# Shaping a minibinder against a DUF2237 domain-containing protein

This site on the DUF2237 domain-containing protein posed a problem of mixed chemistry. It consisted mostly of loops, with acidic side chains, arginines and exposed backbone groups lying among aromatic rings and methionines. A binder had to cover the nonpolar patches while offering partners to the polar groups it shielded from water. All structures and binding effects described here were computed, and however reasonable they seem, none was measured.

Target sequence: MEYEEPIKAESKSVLGQPMQTCGCDPMTGFYRDGCCDTGPDDLGVHTVCCIVSEEFLAVSKHLGNDLSTPMPQYGFPGLKAGDRWCVCAARWLQVYQAGAGCPVVLEATHENTLRIVPFDVLLQHAVIPDKLH

Starting binder, a helical design of 92 residues: SIEERFMEFFNELREALKIENEEEAIKRFEELREEYKGLFTEEQLEELRKRFIESIKILHDLLDSIRGHQQRLYIKEFAKLVKKFADIKLAQ

The predicted pose of the binder on its target:
Amino acid sequence: MEYEEPIKAESKSVLGQPMQTCGCDPMTGFYRDGCCDTGPDDLGVHTVCCIVSEEFLAVSKHLGNDLSTPMPQYGFPGLKAGDRWCVCAARWLQVYQAGAGCPVVLEATHENTLRIVPFDVLLQHAVIPDKLH
Amino acid sequence: SIEERFMEFFNELREALKIENEEEAIKRFEELREEYKGLFTEEQLEELRKRFIESIKILHDLLDSIRGHQQRLYIKEFAKLVKKFADIKLAQ
Repeated sequence: MEYEEPIKAESKSVLGQPMQTCGCDPMTGFYRDGCCDTGPDDLGVHTVCCIVSEEFLAVSKHLGNDLSTPMPQYGFPGLKAGDRWCVCAARWLQVYQAGAGCPVVLEATHENTLRIVPFDVLLQHAVIPDKLH
Repeated sequence: SIEERFMEFFNELREALKIENEEEAIKRFEELREEYKGLFTEEQLEELRKRFIESIKILHDLLDSIRGHQQRLYIKEFAKLVKKFADIKLAQ
């Protein structure tokens, strides 16, 4: 018996272009390769490339998704404001609906996000490349 | 074939590991244990059961951002374990 990990979904962004790397410090992504790639085993749909803010982290923690506390035994560093992270699409939407959506890097956000978050919502929070990174 | 039966078991085990509800996941494992018991010794089945329950309890308590990655690692660990047992069976 030989196990091969399922093939990743095609890596296009929500803009229809080849997806860019989200971030490597901290090393993010379902595959921990810095990209918000996804595949058949990614039940969380870790596809939204976020620049997390203090407000986003605080509200996310309040809603049961504490991204700020380190868990080194699982390789999770805990996030700080300004960090880039591939956030679960439903969790990003949840925090947005609570009024605390954080900036989104559209070029690094996987197109499968659109199954959960409408494009116009993502666009409202889009990073302006020359000003925000 | 016997190798196909081991692959079928592993694929069902992988799907069971994705079940969020702990009690439902364990129930599904027990169904798989009964269905595929002819592939394994009782000792091998008990090792699989203990590791499955431990994995599910850990995954149940993890945050969404960590659970997926840890699940990926557990799937790979189970693949190695099932392959080990399959190789033993096929060498007979």

Each candidate carried one mutation and was compared with the current lead, initially the starting design.

## Helix 1 and the far end of helix 4

Binder Lys18→Tyr, in helix 1, left predicted binding about the same. The lysine had rested against target Asp41 and Leu43 and formed a salt bridge with Asp41. Tyrosine touched both residues but could not supply the charge pair. Elsewhere, binder Gln71 lost its hydrogen bond to the Asp41 backbone, while binder Lys76 gained contact with target Glu5. The salt bridge seemed dispensable when a large side chain remained, but the mutation was not kept.

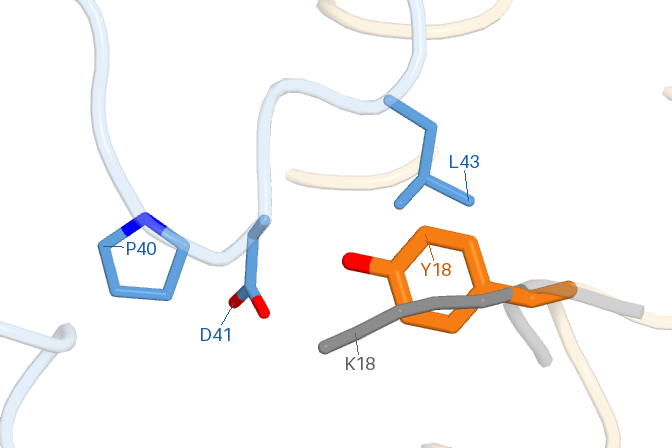
Lys18→Tyr beside target Pro40, Asp41 and Leu43, with the old side chain in gray, the new one in orange and target residues in blue. Throughout, dashed lines are the polar contacts of just the one model drawn; the text counts only contacts that most of the models share.

Computed binding held steady with Glu12→Lys, also in helix 1. Neither side chain made lasting contact with the target, which probably explained why even a charge reversal mattered so little. The current lead stayed as it was.

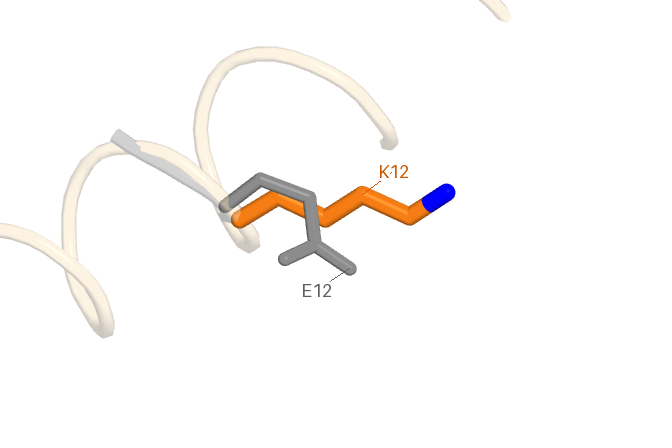
Glu12→Lys, with no target residue near enough to be drawn.

In helix 4, the Val82→Ile candidate was predicted to bind about as well as the current lead. Both residues lay against target Met1, although binder Glu3 no longer packed there after the change. The extra carbon offered no apparent advantage, and valine was retained.

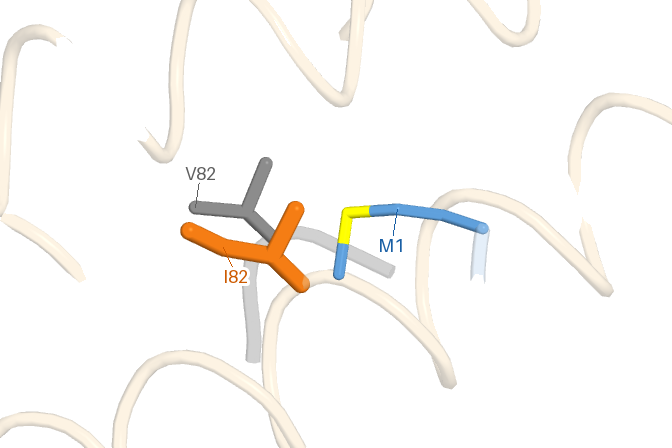
Val82→Ile next to target Met1.

Back in helix 1, Lys18→Ala was predicted to diminish binding sharply and was discarded. The lysine had reached target Asp41 and Leu43, whereas the alanine candidate could not be placed reliably on the target. Since tyrosine had been tolerated, the likelier cause was the loss of a side chain large enough to cover this patch, more than the loss of charge alone.

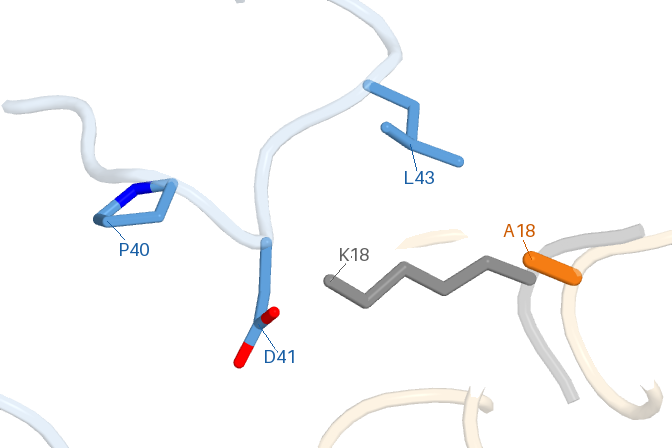
Lys18→Ala with target Pro40, Asp41 and Leu43.

## Along helix 4

With His69→Ile, predicted binding was far weaker. The histidine had leaned on target Arg32, and the candidate yielded no dependable bound arrangement to compare with it. A flat, polar ring may suit the arginine and the nearby backbone better than a branched hydrocarbon does. Histidine stayed.

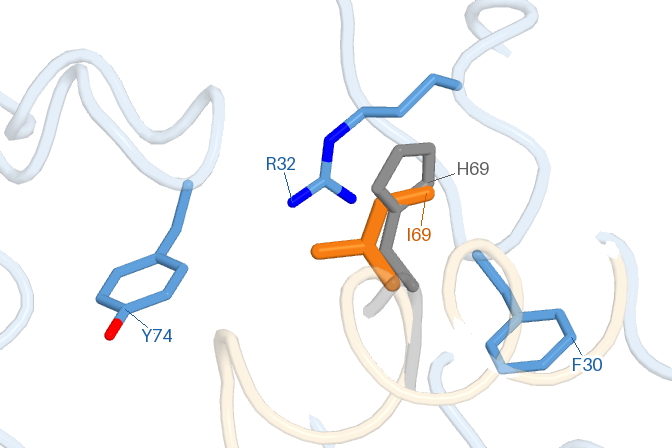
His69→Ile among target Phe30, Arg32 and Tyr74.

Arg72→Lys made the design much less likely to bind, by the model, and was dropped. Arginine had lain against target Glu5, Phe30 and Tyr31 and formed a salt bridge with Glu5. The lysine candidate's placement was uncertain. Because the positive charge was preserved, the result suggested a need for arginine's broad guanidinium group, which can lie against aromatic residues while donating several hydrogen bonds.

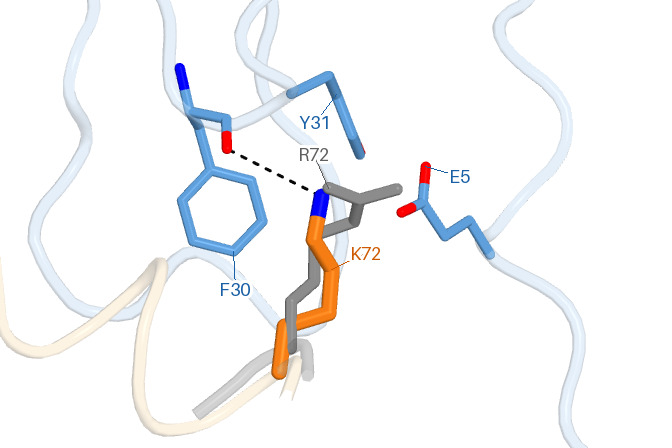
Arg72→Lys near target Glu5, Phe30 and Tyr31.

Near the binder's C-terminus, Ala91→Lys made no appreciable difference to computed binding. Neither residue engaged the target consistently, so the added charge presumably had nothing to pair with. It was not carried forward.

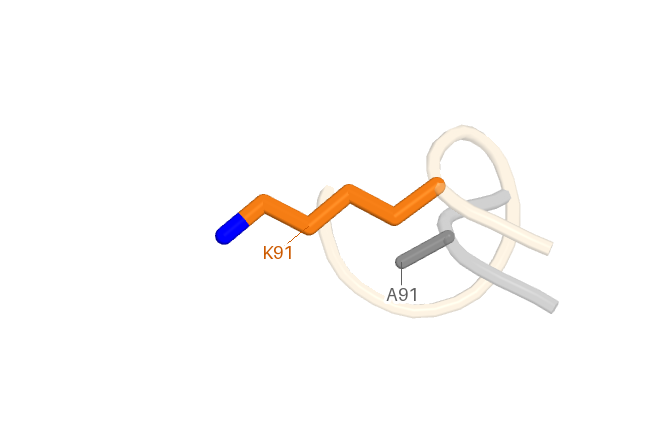
Ala91→Lys, with no target residue within drawing distance.

The Gln71→Tyr candidate was predicted to bind worse. Glutamine had made a hydrogen bond to the backbone of target Asp41, and no trustworthy complex emerged with tyrosine. A bulky, rigid ring may have been unable to put a donor where the flexible amide did. The current lead kept Gln71.

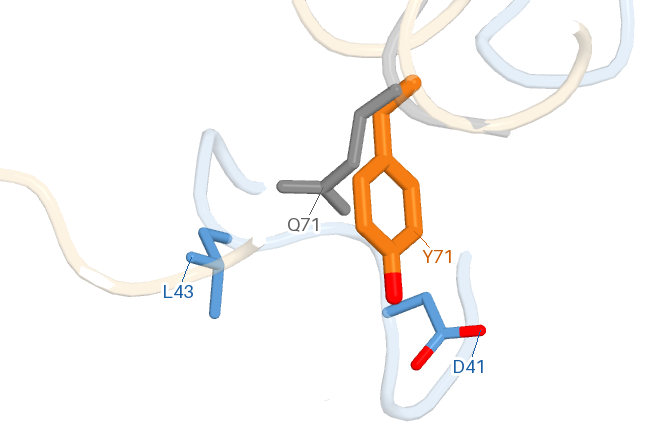
Gln71→Tyr beside target Asp41 and Leu43.

Computed binding went down steeply with His69→Asp. Although histidine's neighbor, target Arg32, might seem a natural partner for a carboxylate, the candidate had no well-defined position on the target and was set aside. Together with the isoleucine result, this suggested that the ring's shape and hydrogen bonding mattered in ways that neither hydrophobicity nor negative charge replaced.

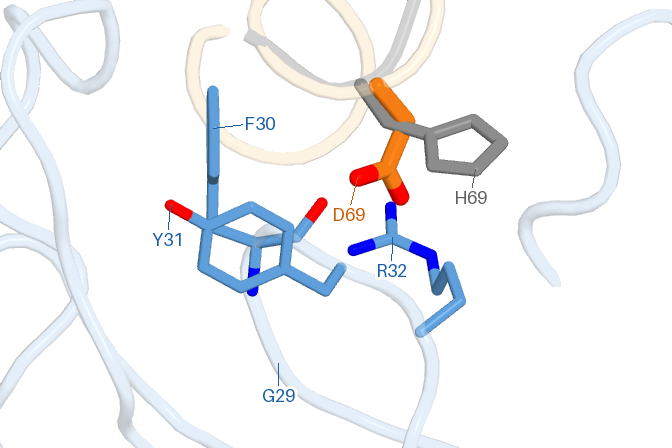
His69→Asp laid onto the earlier design's pose, with target Gly29, Phe30, Tyr31 and Arg32.

Ala79→Lys was predicted to diminish binding greatly. Alanine's methyl group had sat against target Tyr3, while the lysine's contacts could not be established. The target's N-terminal segment probably ran too close to helix 4 to admit a long, charged side chain, despite the glutamates nearby. Alanine was retained.

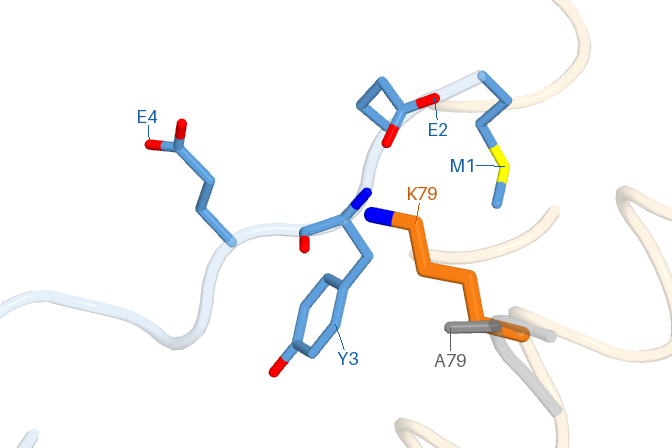
Ala79→Lys superimposed on the earlier design's pose, with target Met1, Glu2, Tyr3 and Glu4.

## Helix 1 facing target Met1 and Asp41

Predicted binding was essentially unchanged by Phe6→Ile. Both side chains only grazed target Met1. Binder Glu3 lost its packing and its hydrogen bond to the Met1 backbone, which suggested that those contacts contributed little. The mutation was not adopted.

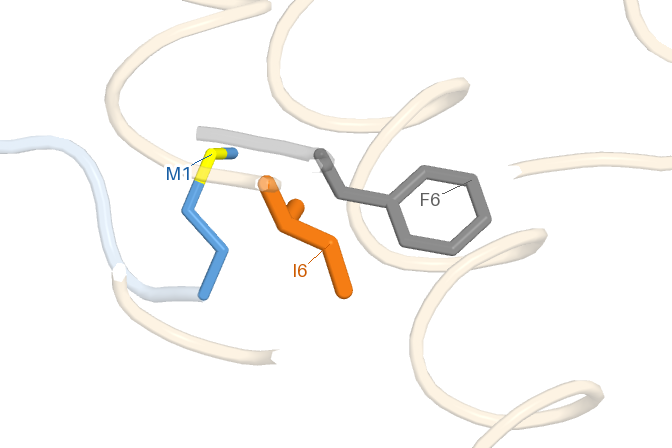
Phe6→Ile near target Met1.

Arg14→Asn left the design less likely to bind, by the model. Arginine had formed a salt bridge with target Asp41, and the new complex was too uncertain to interpret. The shorter, neutral asparagine presumably lacked both the reach and the charge for that role. The starting design remained the current lead.

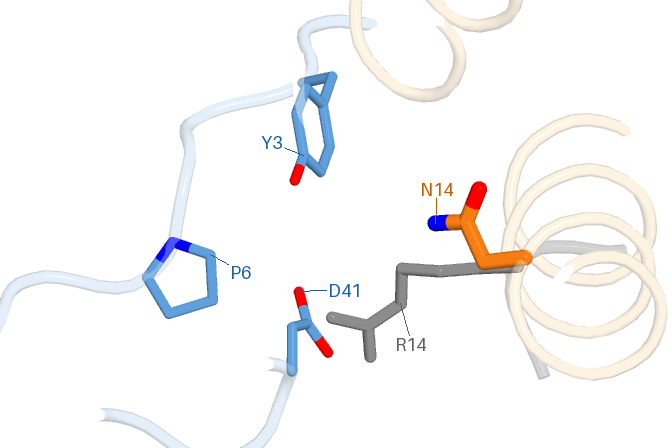
Arg14→Asn with target Tyr3, Pro6 and Asp41.

## Helix 4 and the loop leading into it

Ser65→Asp, near the start of helix 4, was predicted to boost binding. Serine had made a hydrogen bond to target Arg32 through its own backbone. Aspartate instead hydrogen-bonded to target Asn65 and the backbone of Cys88, and nestled against target Leu67, Val87 and Cys88. Binder Asp64 also gained packing against target Arg91, while binder Glu3 lost its Met1 contacts. A short carboxylate is a good acceptor for backbone NH groups, and it plausibly anchored the helix to the target's strand. This candidate became the current lead.

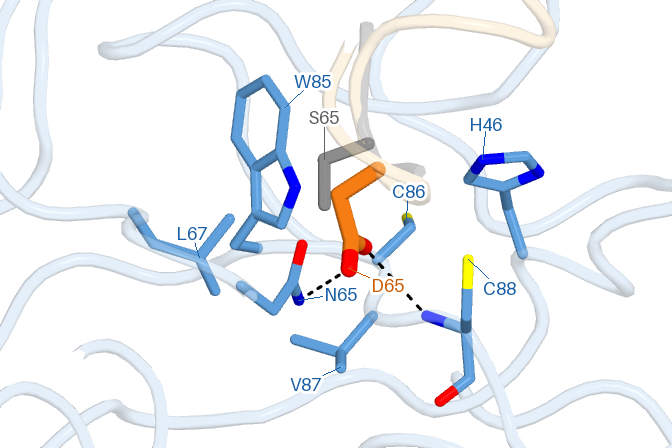
Ser65→Asp among target His46, Asn65, Leu67, Trp85, Val87 and Cys88.

On that background, computed binding went up with Lys76→Leu, farther along helix 4. The lysine's salt bridge to target Glu5 gave way to leucine contacts with Tyr3 and Glu5. Binder Arg72 lost its packing against Glu5 and a hydrogen bond to the backbone of target Tyr31. Exposed salt bridges compete with water, so covering Tyr3 with a nonpolar side chain may have been worth more. Leu76 joined Asp65 in the current lead.

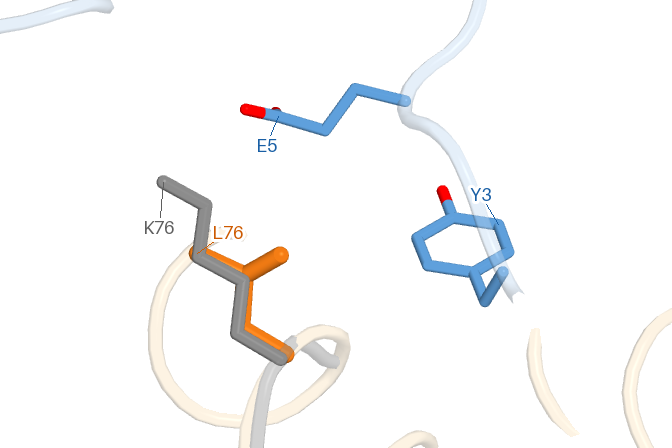
Lys76→Leu beside target Tyr3 and Glu5.

The Leu63→Pro candidate, altered in the loop before helix 4, was predicted to bind better. In the current lead, leucine had touched target Asn65 and Asp66. Proline kept the Asn65 contact and exchanged Asp66 for Met71. Its ring may have suited the nonpolar methionine while stiffening the loop, though the contacts alone could not separate those effects. Pro63 was carried forward.

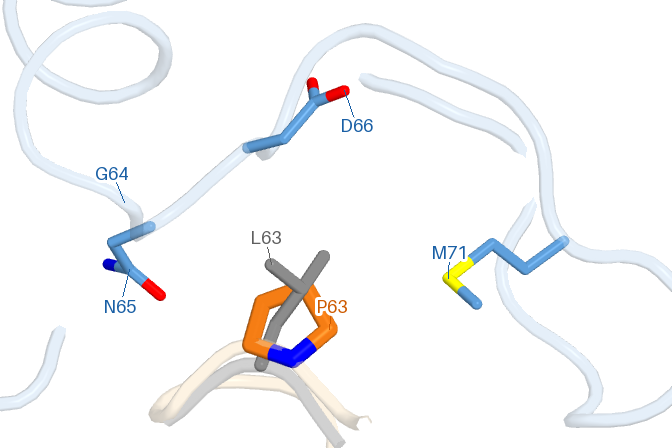
Leu63→Pro with target Gly64, Asn65, Asp66 and Met71.

Binder Asp65→Tyr gave far weaker predicted binding. In the current lead, the aspartate had hydrogen-bonded to target Asn65, Trp85 and the Cys88 backbone. Tyrosine instead bonded to the backbone of target Asp66 and lay against Asp66, Leu67, Met71 and Phe76. Binder Pro63 and Asp64 lost their contacts with target Asn65, and target Tyr74 gained binder Ile66 as a neighbor but lost Ile58. The ring was probably too large for the polar niche, and its new packing apparently did not compensate. Aspartate stayed.

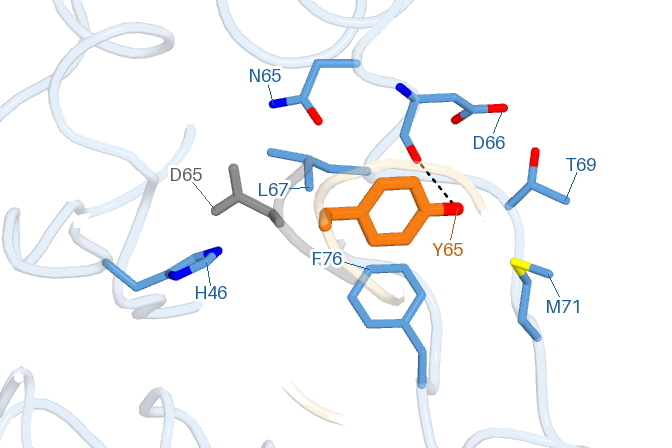
Asp65→Tyr among target Asn65, Asp66, Leu67, Met71 and Phe76.

## The whole interface

The best design combined Leu63→Pro, Ser65→Asp and Lys76→Leu. It was predicted to bind far better than the starting design, and its interface was modelled with confidence.

Final sequence: SIEERFMEFFNELREALKIENEEEAIKRFEELREEYKGLFTEEQLEELRKRFIESIKILHDLPDDIRGHQQRLYILEFAKLVKKFADIKLAQ

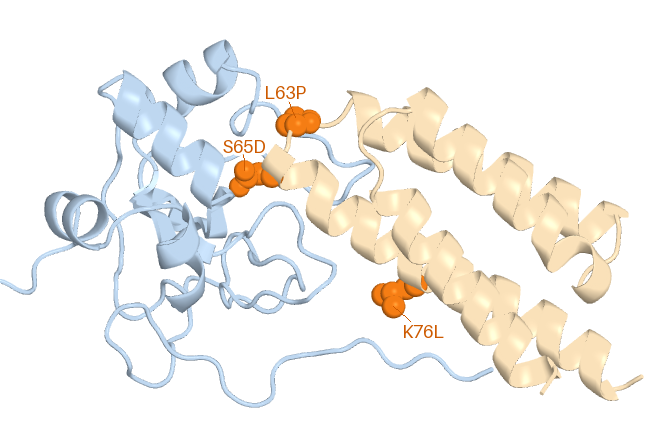
The final complex, with the target in pale blue, the binder in pale orange and the side chains that differ from the start as orange spheres.

The predictions favored an interface carried by helix 4 and its preceding loop. Binder position 65 was best served by a compact acceptor, aspartate, facing target Asn65, Trp85 and the Cys88 backbone, with Pro63 nearby against target Met71. Farther along, the model preferred His69 against target Arg32, Gln71 at the Asp41 backbone, and Arg72 across Glu5, Phe30 and Tyr31. Target Tyr3 favored nonpolar neighbors, namely binder Leu76 and the small Ala79.

From helix 1, the predictions favored Arg14 paired with target Asp41, and a side chain at position 18 large enough to cover Asp41 and Leu43, whether charged or not. The mutations tried at binder positions 6, 12, 82 and 91 made little computed difference. The model argued against shortening residues 14 or 18, placing tyrosine at 65 or 71, replacing His69 with isoleucine or aspartate, and using lysine at 72 or 79. Across this site, charge complementarity appeared to be insufficient without a suitable side-chain shape.